A phenylalanine on a surface loop sits at the center of this site on YdfQ, a thioredoxin-like protein from Prolixibacter. Around it lie a stretch of exposed backbone, some acidic side chains and an arginine. Here an 88-residue minibinder is mutated against that surface, each variant built on the best design so far. All structures and outcomes are computed rather than measured, so real binding may differ.

Target: MHFEELVETEALVLLYFTGPNCSVCHVLRPKVEALVQSEFPKVAFRAVSVDQEPELAASFSVFTVPTVIFFAEGKETFRKVRAFSLDELQGDMSRIYRFFED

Starting binder: PEPPLTEEERRRLREEIREALENIRENMRFLRRAIRRGLISREKARMYIVKDMFGYMNQFRREFGREGAEEFRRRLMEFLREERRRRQ

Predicted starting complex, target first:
């Protein structure tokens, strides 16, 4: 899997790091996906299993789940670790996304 | 001075603490696997675990006040004691 290539080739990417035994991750994931679909349709959403991609997670310095990282034009703009509200995520994404609307 | 938690808030608090402790356990498992694979040092992994615990402490303080943070701290200490016993 070439998530680093995805981050560099897509204008906007949200990576969602999850695990097979993370119930908080499983509850949160569909809410984040719905938010992206409804408010941020130009964002490529991709989930990363830390169990299946431990080296990739380490390369992004992700060692707890859930973690989200938002990339714009290949650069990390912010990350959020566990315990974030969807309102906070939406606000932070909106601050960047507005420059990609047309 | 904060008002006491309602019965509904106490019920929610109990449920959210249970979920937080399970998440901490899963992250501890992930970190142990990452140590075995050479992806992170034991020292650095400990920092991530502590950060995870404090993150939840702060969350419970914000959502449920001092009473919520104290209850989480109590449950967390019990959880850590149990984890130590399991590893012996």
């Amino acid at each position: 899997m070439h998530f680093e290539e995805l981050v560099e080739t897509e204008a906007l990417v949200l990576l969602y790091f999850t695990g097979p035994n993370c119930s908080v991750c499983h509850v949160l994931r569909p809410k984040v996906e719905a938010l992206v679909q409804s408010e941020f349709p130009k964002v490529a959403f991709r989930a990363v299993s830390v169990d299946q991609e431990p080296e990739l997670a380490a390369s992004f310095s992700v060692f707890t789940v859930p973690t989200v990282i938002f990339f714009a034009e290949g650069k990390e703009t912010f990350r959020k670790v566990r315990a974030f509200s969807l309102d906070e995520l939406q606000g932070d994404m909106s601050r960047i996304y507005r420059f990609f609307e047309d | 001075p904060e008002p006491p938690l309602t019965e509904e808030e106490r019920r929610r608090l109990r449920e959210e603490i249970r979920e937080a402790l399970e998440n901490i356990r899963e992250n501890m498992r992930f970190l142990r696997r990452a140590i075995r694979r050479g992806l992170i040092s034991r020292e650095k992994a400990r920092m991530y675990i502590v950060k995870d615990m404090f993150g939840y402490m702060n969350q419970f303080r914000r959502e449920f006040g001092r009473e919520g943070a104290e209850e989480f701290r109590r449950r967390l200490m019990e959880f850590l004691r149990e984890e130590r016993r399991r590893r012996q």

The binder surrounds that phenylalanine, F63, with its first helix (including positions 19 to 37), a loop (39 and 40) and its second helix (including 48 to 62).

The first variant changes R to E at position 33, K to F at 51 and G to N at 55. Binder R33 forms a salt bridge with target D51, while the other two graze target R82. Predicted affinity decreases. E33 has no stable partner, F51 skims target V81, and N55 makes a backbone hydrogen bond with R82. Losing the salt bridge may outweigh that gain.

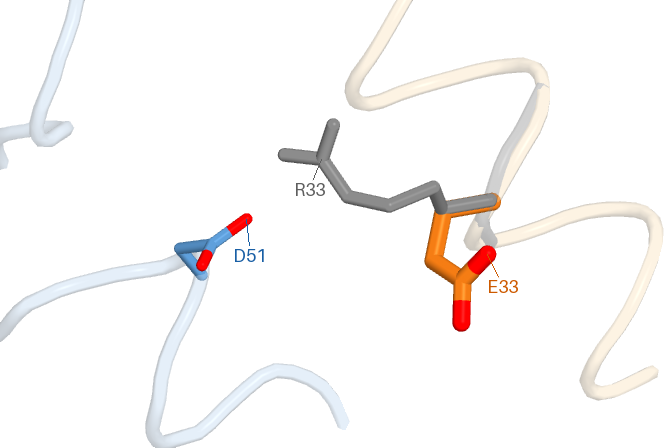
R to E at position 33 near target D51, with the old side chain gray, the new one orange and the target blue. Each close-up shows one of several predicted models, with close polar atoms joined by dashes; the text goes by what most predictions agree on, which may be fewer bonds.

Next come E to K at position 26 and Y to V at 48, whose original side chains rest on target N21 and F63, respectively. Predicted affinity is far lower. No reliable pose emerges, though valine may be too short to cover F63.

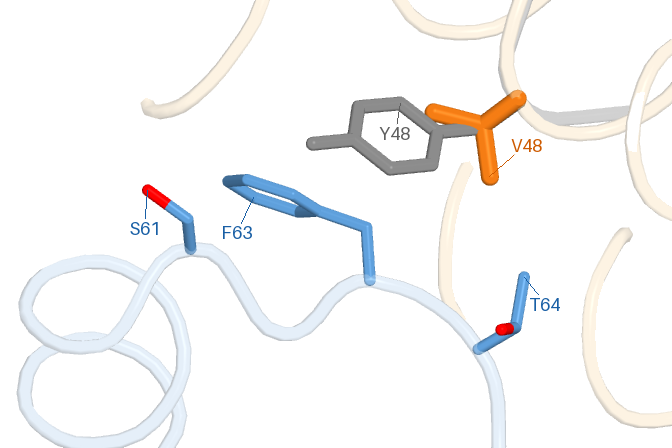
Y to V at position 48, overlaid on the earlier pose, with target S61, F63 and T64.

Changing N to G at position 23 and R to F at 33 replaces a hydrogen bond partner of the target's V65 backbone and the salt bridge partner of its D51. The calculation strongly disfavors this pair. The binder's placement becomes uncertain, plausibly because neither replacement has a polar side chain.

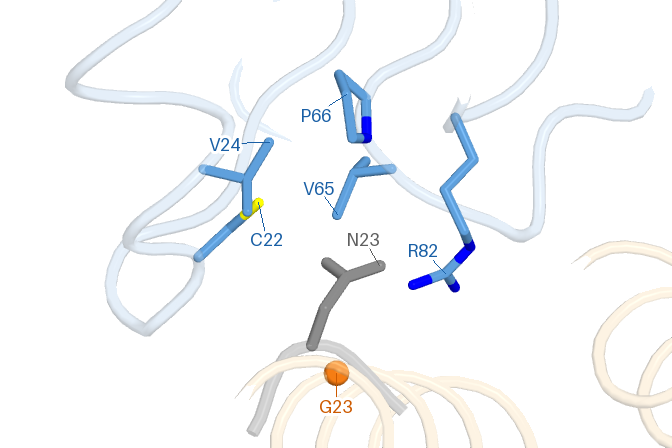
N to G at position 23, with target C22, V24 and V65.

Binder L31 lies against target F63, and binder K51 brushes target R82. With L to E at position 31 and K to I at 51, predicted affinity decreases sharply. There is no dependable pose, but burying a charge beside an aromatic ring is a likely cost.

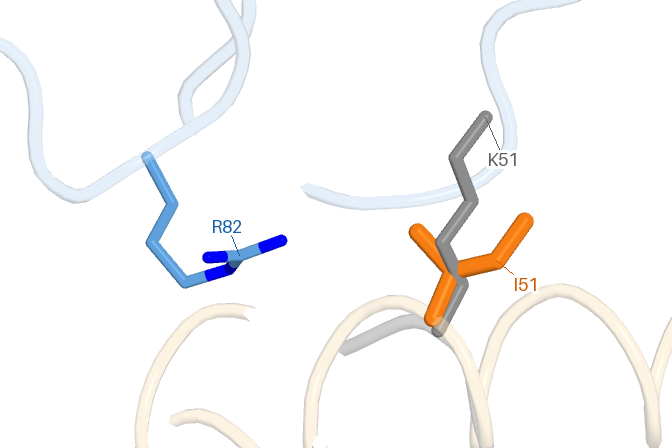
K to I at position 51, overlaid on the earlier pose, near target R82.

A single mutation, E to Q at position 26, neutralizes the side chain touching target N21. It scores below the starting design. Glutamine still touches N21, so the contacts don't explain the drop.

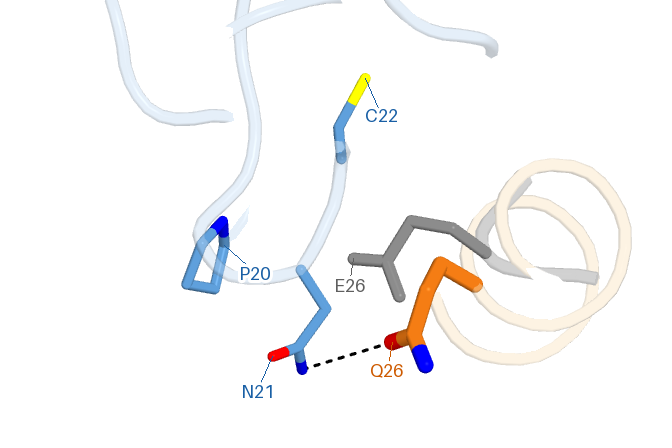
E to Q at position 26, with target P20, N21 and C22.

E to K at position 26, beside target N21, now comes with R to H at 37, where arginine leans on target P54 and pairs with target E55. The predicted effect is strongly negative. The pose is unresolved, and either the charge reversal or the shorter, mostly neutral histidine could be responsible.

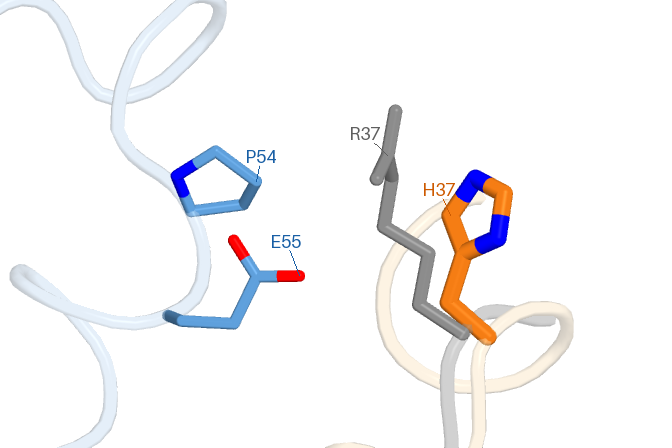
R to H at position 37, overlaid on the earlier pose, with target P54 and E55.

Another variant combines I to V at position 40 with D to Q at 52. The isoleucine touches target F63, while the aspartate meets target T64 and forms a salt bridge with R82. Predicted affinity is much lower. The binder cannot be placed reliably, perhaps because hydrophobic cover and a charge pair are trimmed together.

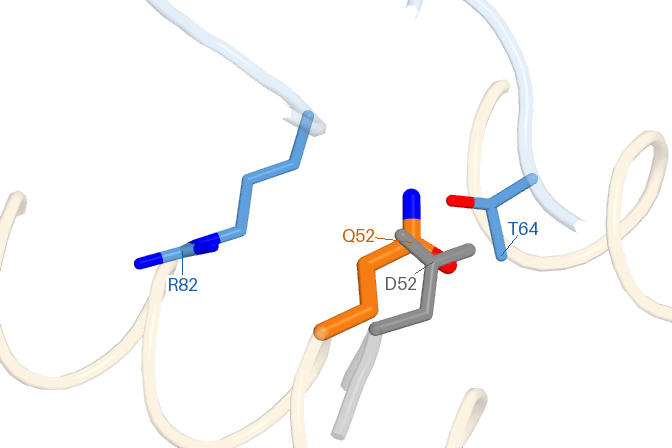
D to Q at position 52, with target T64 and R82.

F to Y at position 30 adds a hydroxyl to a ring resting against target V50 and F63. Predicted affinity increases. Tyrosine keeps those contacts and adds a hydrogen bond to the target's V62 backbone, the likely source of the gain. Y30 is carried forward.

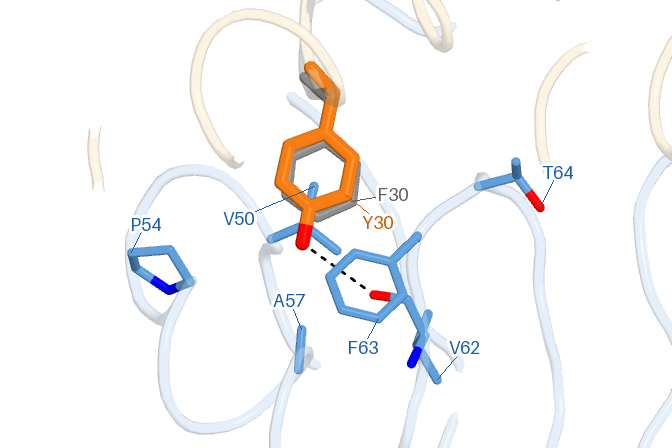
F to Y at position 30, with target V50, V62 and F63.

On that background come E to Y at position 26, I to P at 40 and Q to D at 59. E26 touches target N21 and sits near the like-charged target D51, I40 contacts F63, and Q59 grazes target A83. The calculation favors this variant, making it the best design so far.

Y26 spreads across target G19, N21, C22 and V65 and hydrogen bonds to D51. P40 still meets F63, D59 forms a salt bridge with target R82, and binder N23 and D52 gain contact with target V24 and T64, respectively. In exchange, binder Y30 loses its backbone hydrogen bond, and both it and binder A34 leave F63. Relieved repulsion, broader packing and the new charge pair could all contribute.

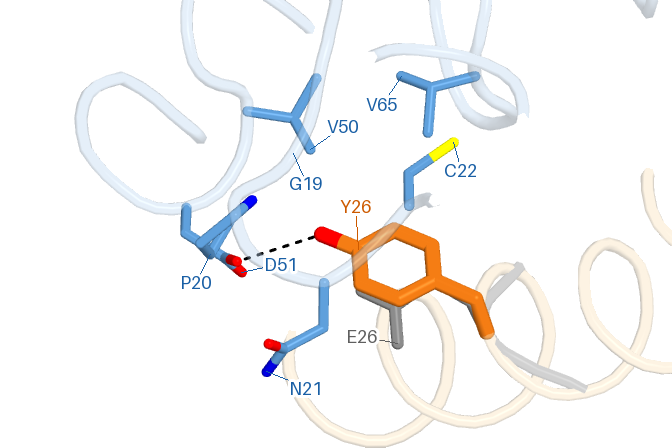
E to Y at position 26, with target G19, N21, C22, D51 and V65.

The next variant changes L to M at position 39, D to A at 52 and Y to L at 56. L39 nestles against target P54, E55 and A58, D52 touches T64, and Y56 lies on R82. It scores far below the best design so far. With no trustworthy pose, the cause could be disturbed packing at any of these spots.

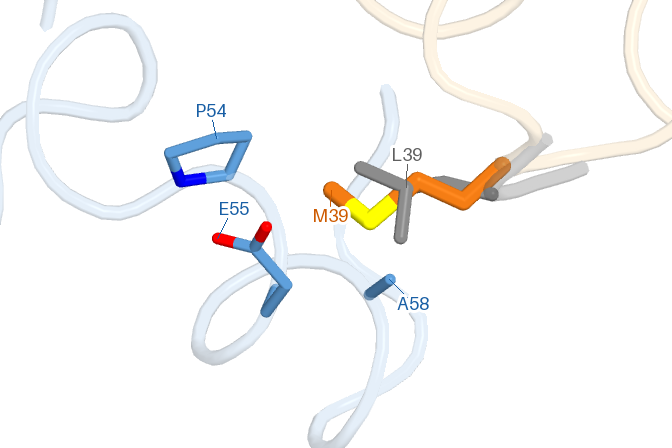
L to M at position 39, overlaid on the earlier pose, with target P54, E55 and A58.

L to K at position 39 and D to Y at 59 replace the leucine on the target's P54 helix and the acid paired with its R82. Predicted affinity decreases steeply. The pose is uncertain, but charging a hydrophobic contact and removing a salt bridge are both plausible costs.

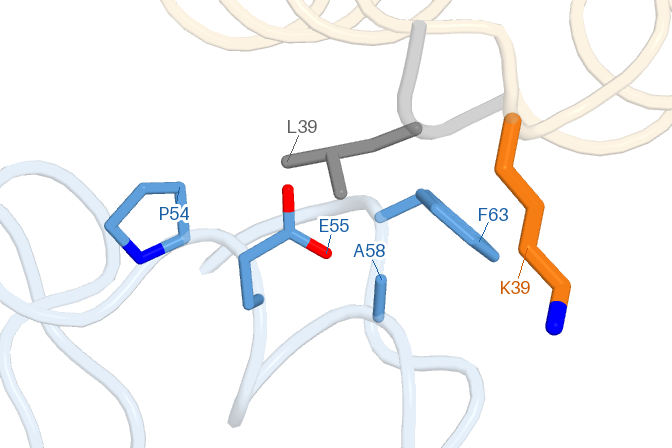
L to K at position 39, with target P54, E55, A58 and F63.

Binder Y30 touches target V50, while R37 and L39 share target P54. Changing Y to F at position 30, R to F at 37 and L to A at 39 has a large negative predicted effect. No clear binding mode remains, possibly in part because alanine cannot fill leucine's space.

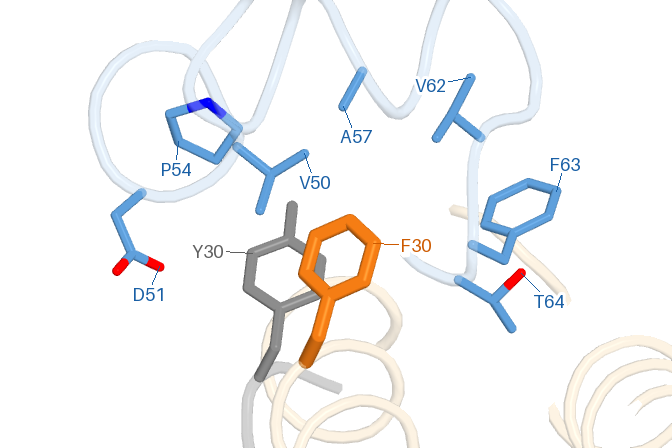
Y to F at position 30, with target V50, V62 and F63.

D to S at position 59 alters only the binder's salt bridge partner for target R82. Predicted affinity is lower. Serine makes no lasting contact, although binder D52 now pairs with R82 and Y30 regains target F63. This suggests that the acid at 59 is useful in its own right.

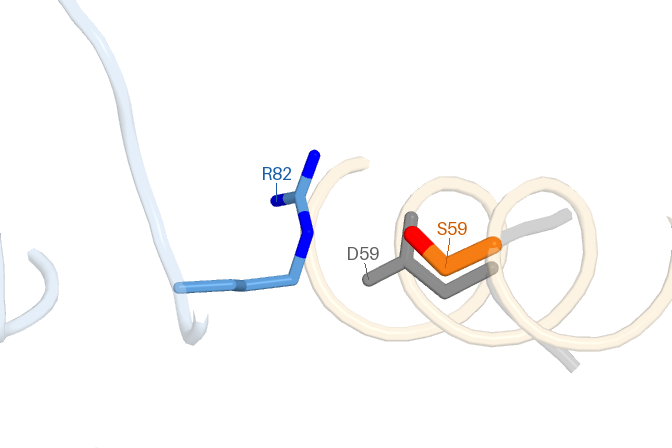
D to S at position 59, near target R82.

K to R at position 51 and D to N at 52 change residues that skim target R82 and rest on target T64, respectively. Predicted affinity is about the same, and neither mutation is kept. The contacts persist, suggesting that position 52 needs no negative charge while D59 is present.

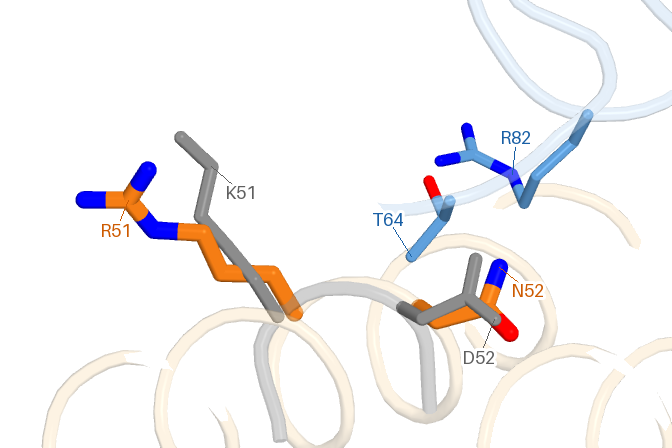
D to N at position 52 and K to R at 51, with target T64 and R82.

P to I at position 40 and D to H at 52 replace residues touching target F63 and T64, respectively. Predicted affinity is higher, and both are carried forward. The restored isoleucine stays on F63, binder Y30 rejoins it there, and H52 reaches target R82 as well as T64. Fuller packing probably helps, though neither mutation is tested alone.

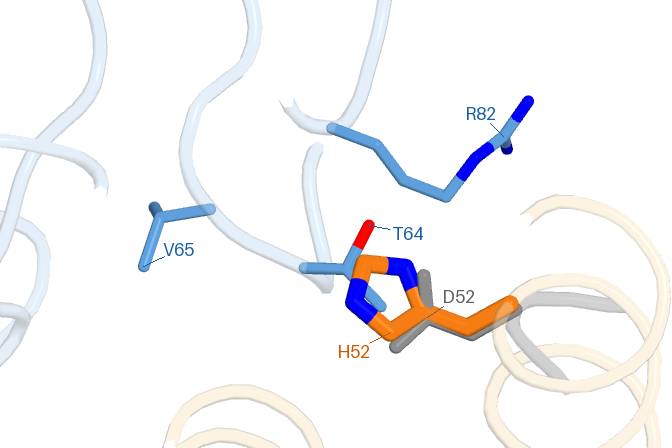
D to H at position 52, with target T64, V65 and R82.

Along the first helix, a variant changes E to D at position 19, Y to F at 26 and N to D at 27. E19 grazes target V24, Y26 hydrogen bonds to target D51, and N27 touches target T64 while bonding to the V65 backbone. The calculation heavily disfavors it. The pose is unreliable, but lost hydrogen bonds are a reasonable guess, since phenylalanine lacks the hydroxyl and aspartate the amide donor.

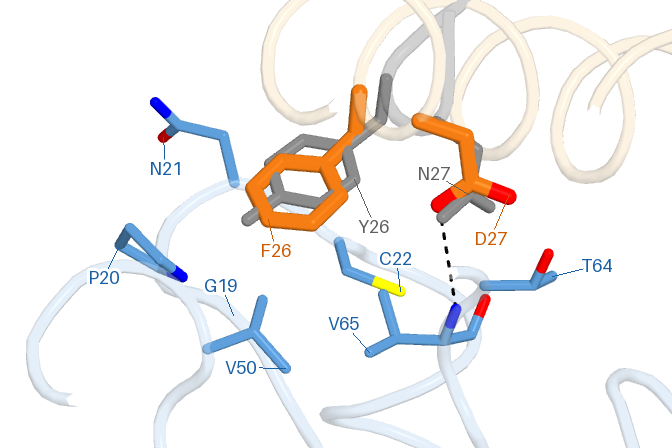
Y to F at position 26 and N to D at 27, with target N21, C22, T64 and V65.

Next are E to M at position 19, E to D at 22 and Y to H at 48. E19 only brushes target V24, E22 has no consistent partner, and Y48 lies against F63. The predicted effect is roughly neutral, and none is retained. M19 settles on V24, D22 grazes target S23, and H48 keeps the F63 contact, suggesting that another ring can serve there.

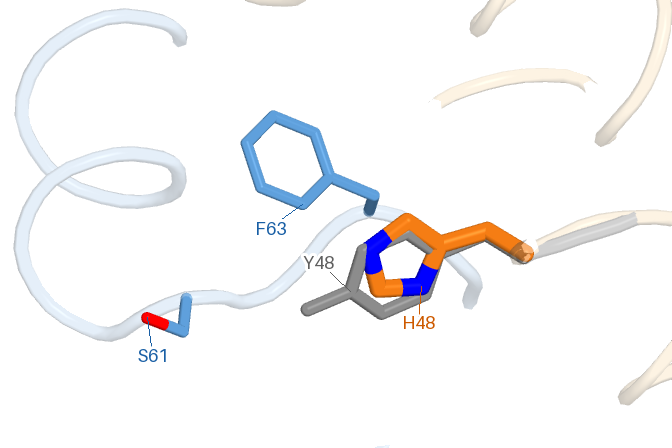
Y to H at position 48, with target S61 and F63.

Binder N23 touches target V24 and bonds to the V65 backbone, while H52 lies on target T64 and R82. With N to V at position 23 and H to Q at 52, predicted affinity decreases. V23 keeps the V24 contact without the hydrogen bond, and Q52 only skims target T64, V65 and R82. These losses apparently outweigh gains elsewhere: binder E19 meets V24, E22 and Y30 hydrogen bond to target S23 and V62, respectively, and binder R62 is no longer close to the like-charged R82.

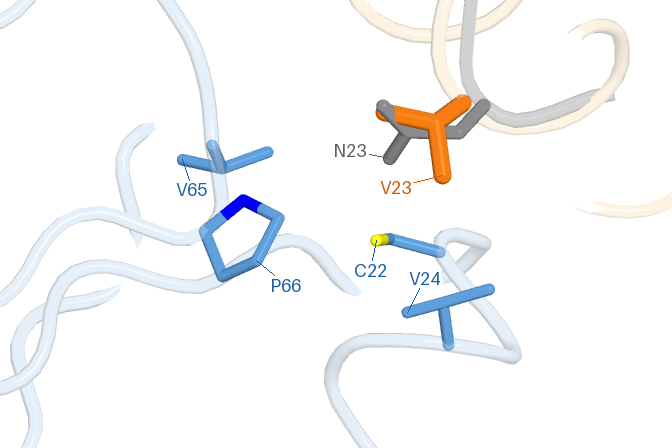
N to V at position 23, with target C22, V24, V65 and P66.

The overall best design carries E to Y at position 26, F to Y at 30, D to H at 52 and Q to D at 59. Its predicted affinity is far higher than the starting binder's, and its interface is modelled with confidence.

Final binder: PEPPLTEEERRRLREEIREALENIRYNMRYLRRAIRRGLISREKARMYIVKHMFGYMNDFRREFGREGAEEFRRRLMEFLREERRRRQ

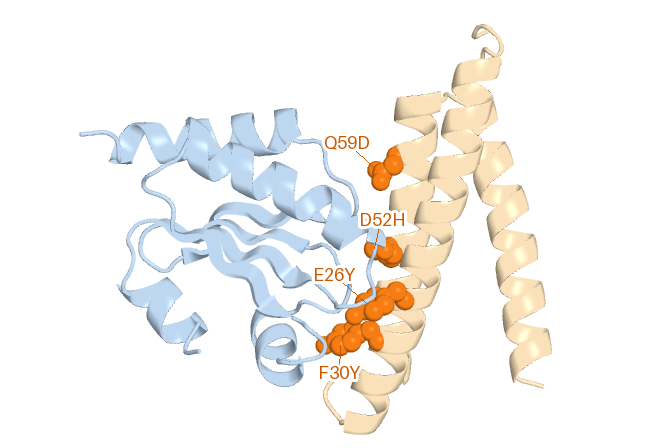
The final complex, with the target pale blue, the binder pale orange and side chains that differ from the start as orange spheres.

Against this target, the predictions favor an aromatic and hydrophobic collar around F63, supplied by binder Y30, L31, I40 and Y48, with L39 and R37 covering the nearby P54 helix. They favor asparagines at 23 and 27 that hydrogen bond to the target's V65 backbone, and a tyrosine at 26 that covers the N21 loop and joins binder R33 in engaging target D51. Target R82 is best served by an acid at 59, with rings at 52 and 56 alongside. The calculation disfavors removing that acid. It also disfavors variants that put charge at 31 or 39, place lysine at 26, or give up the polar partners of V65 and D51, although those lessons rest on mutations made in combination.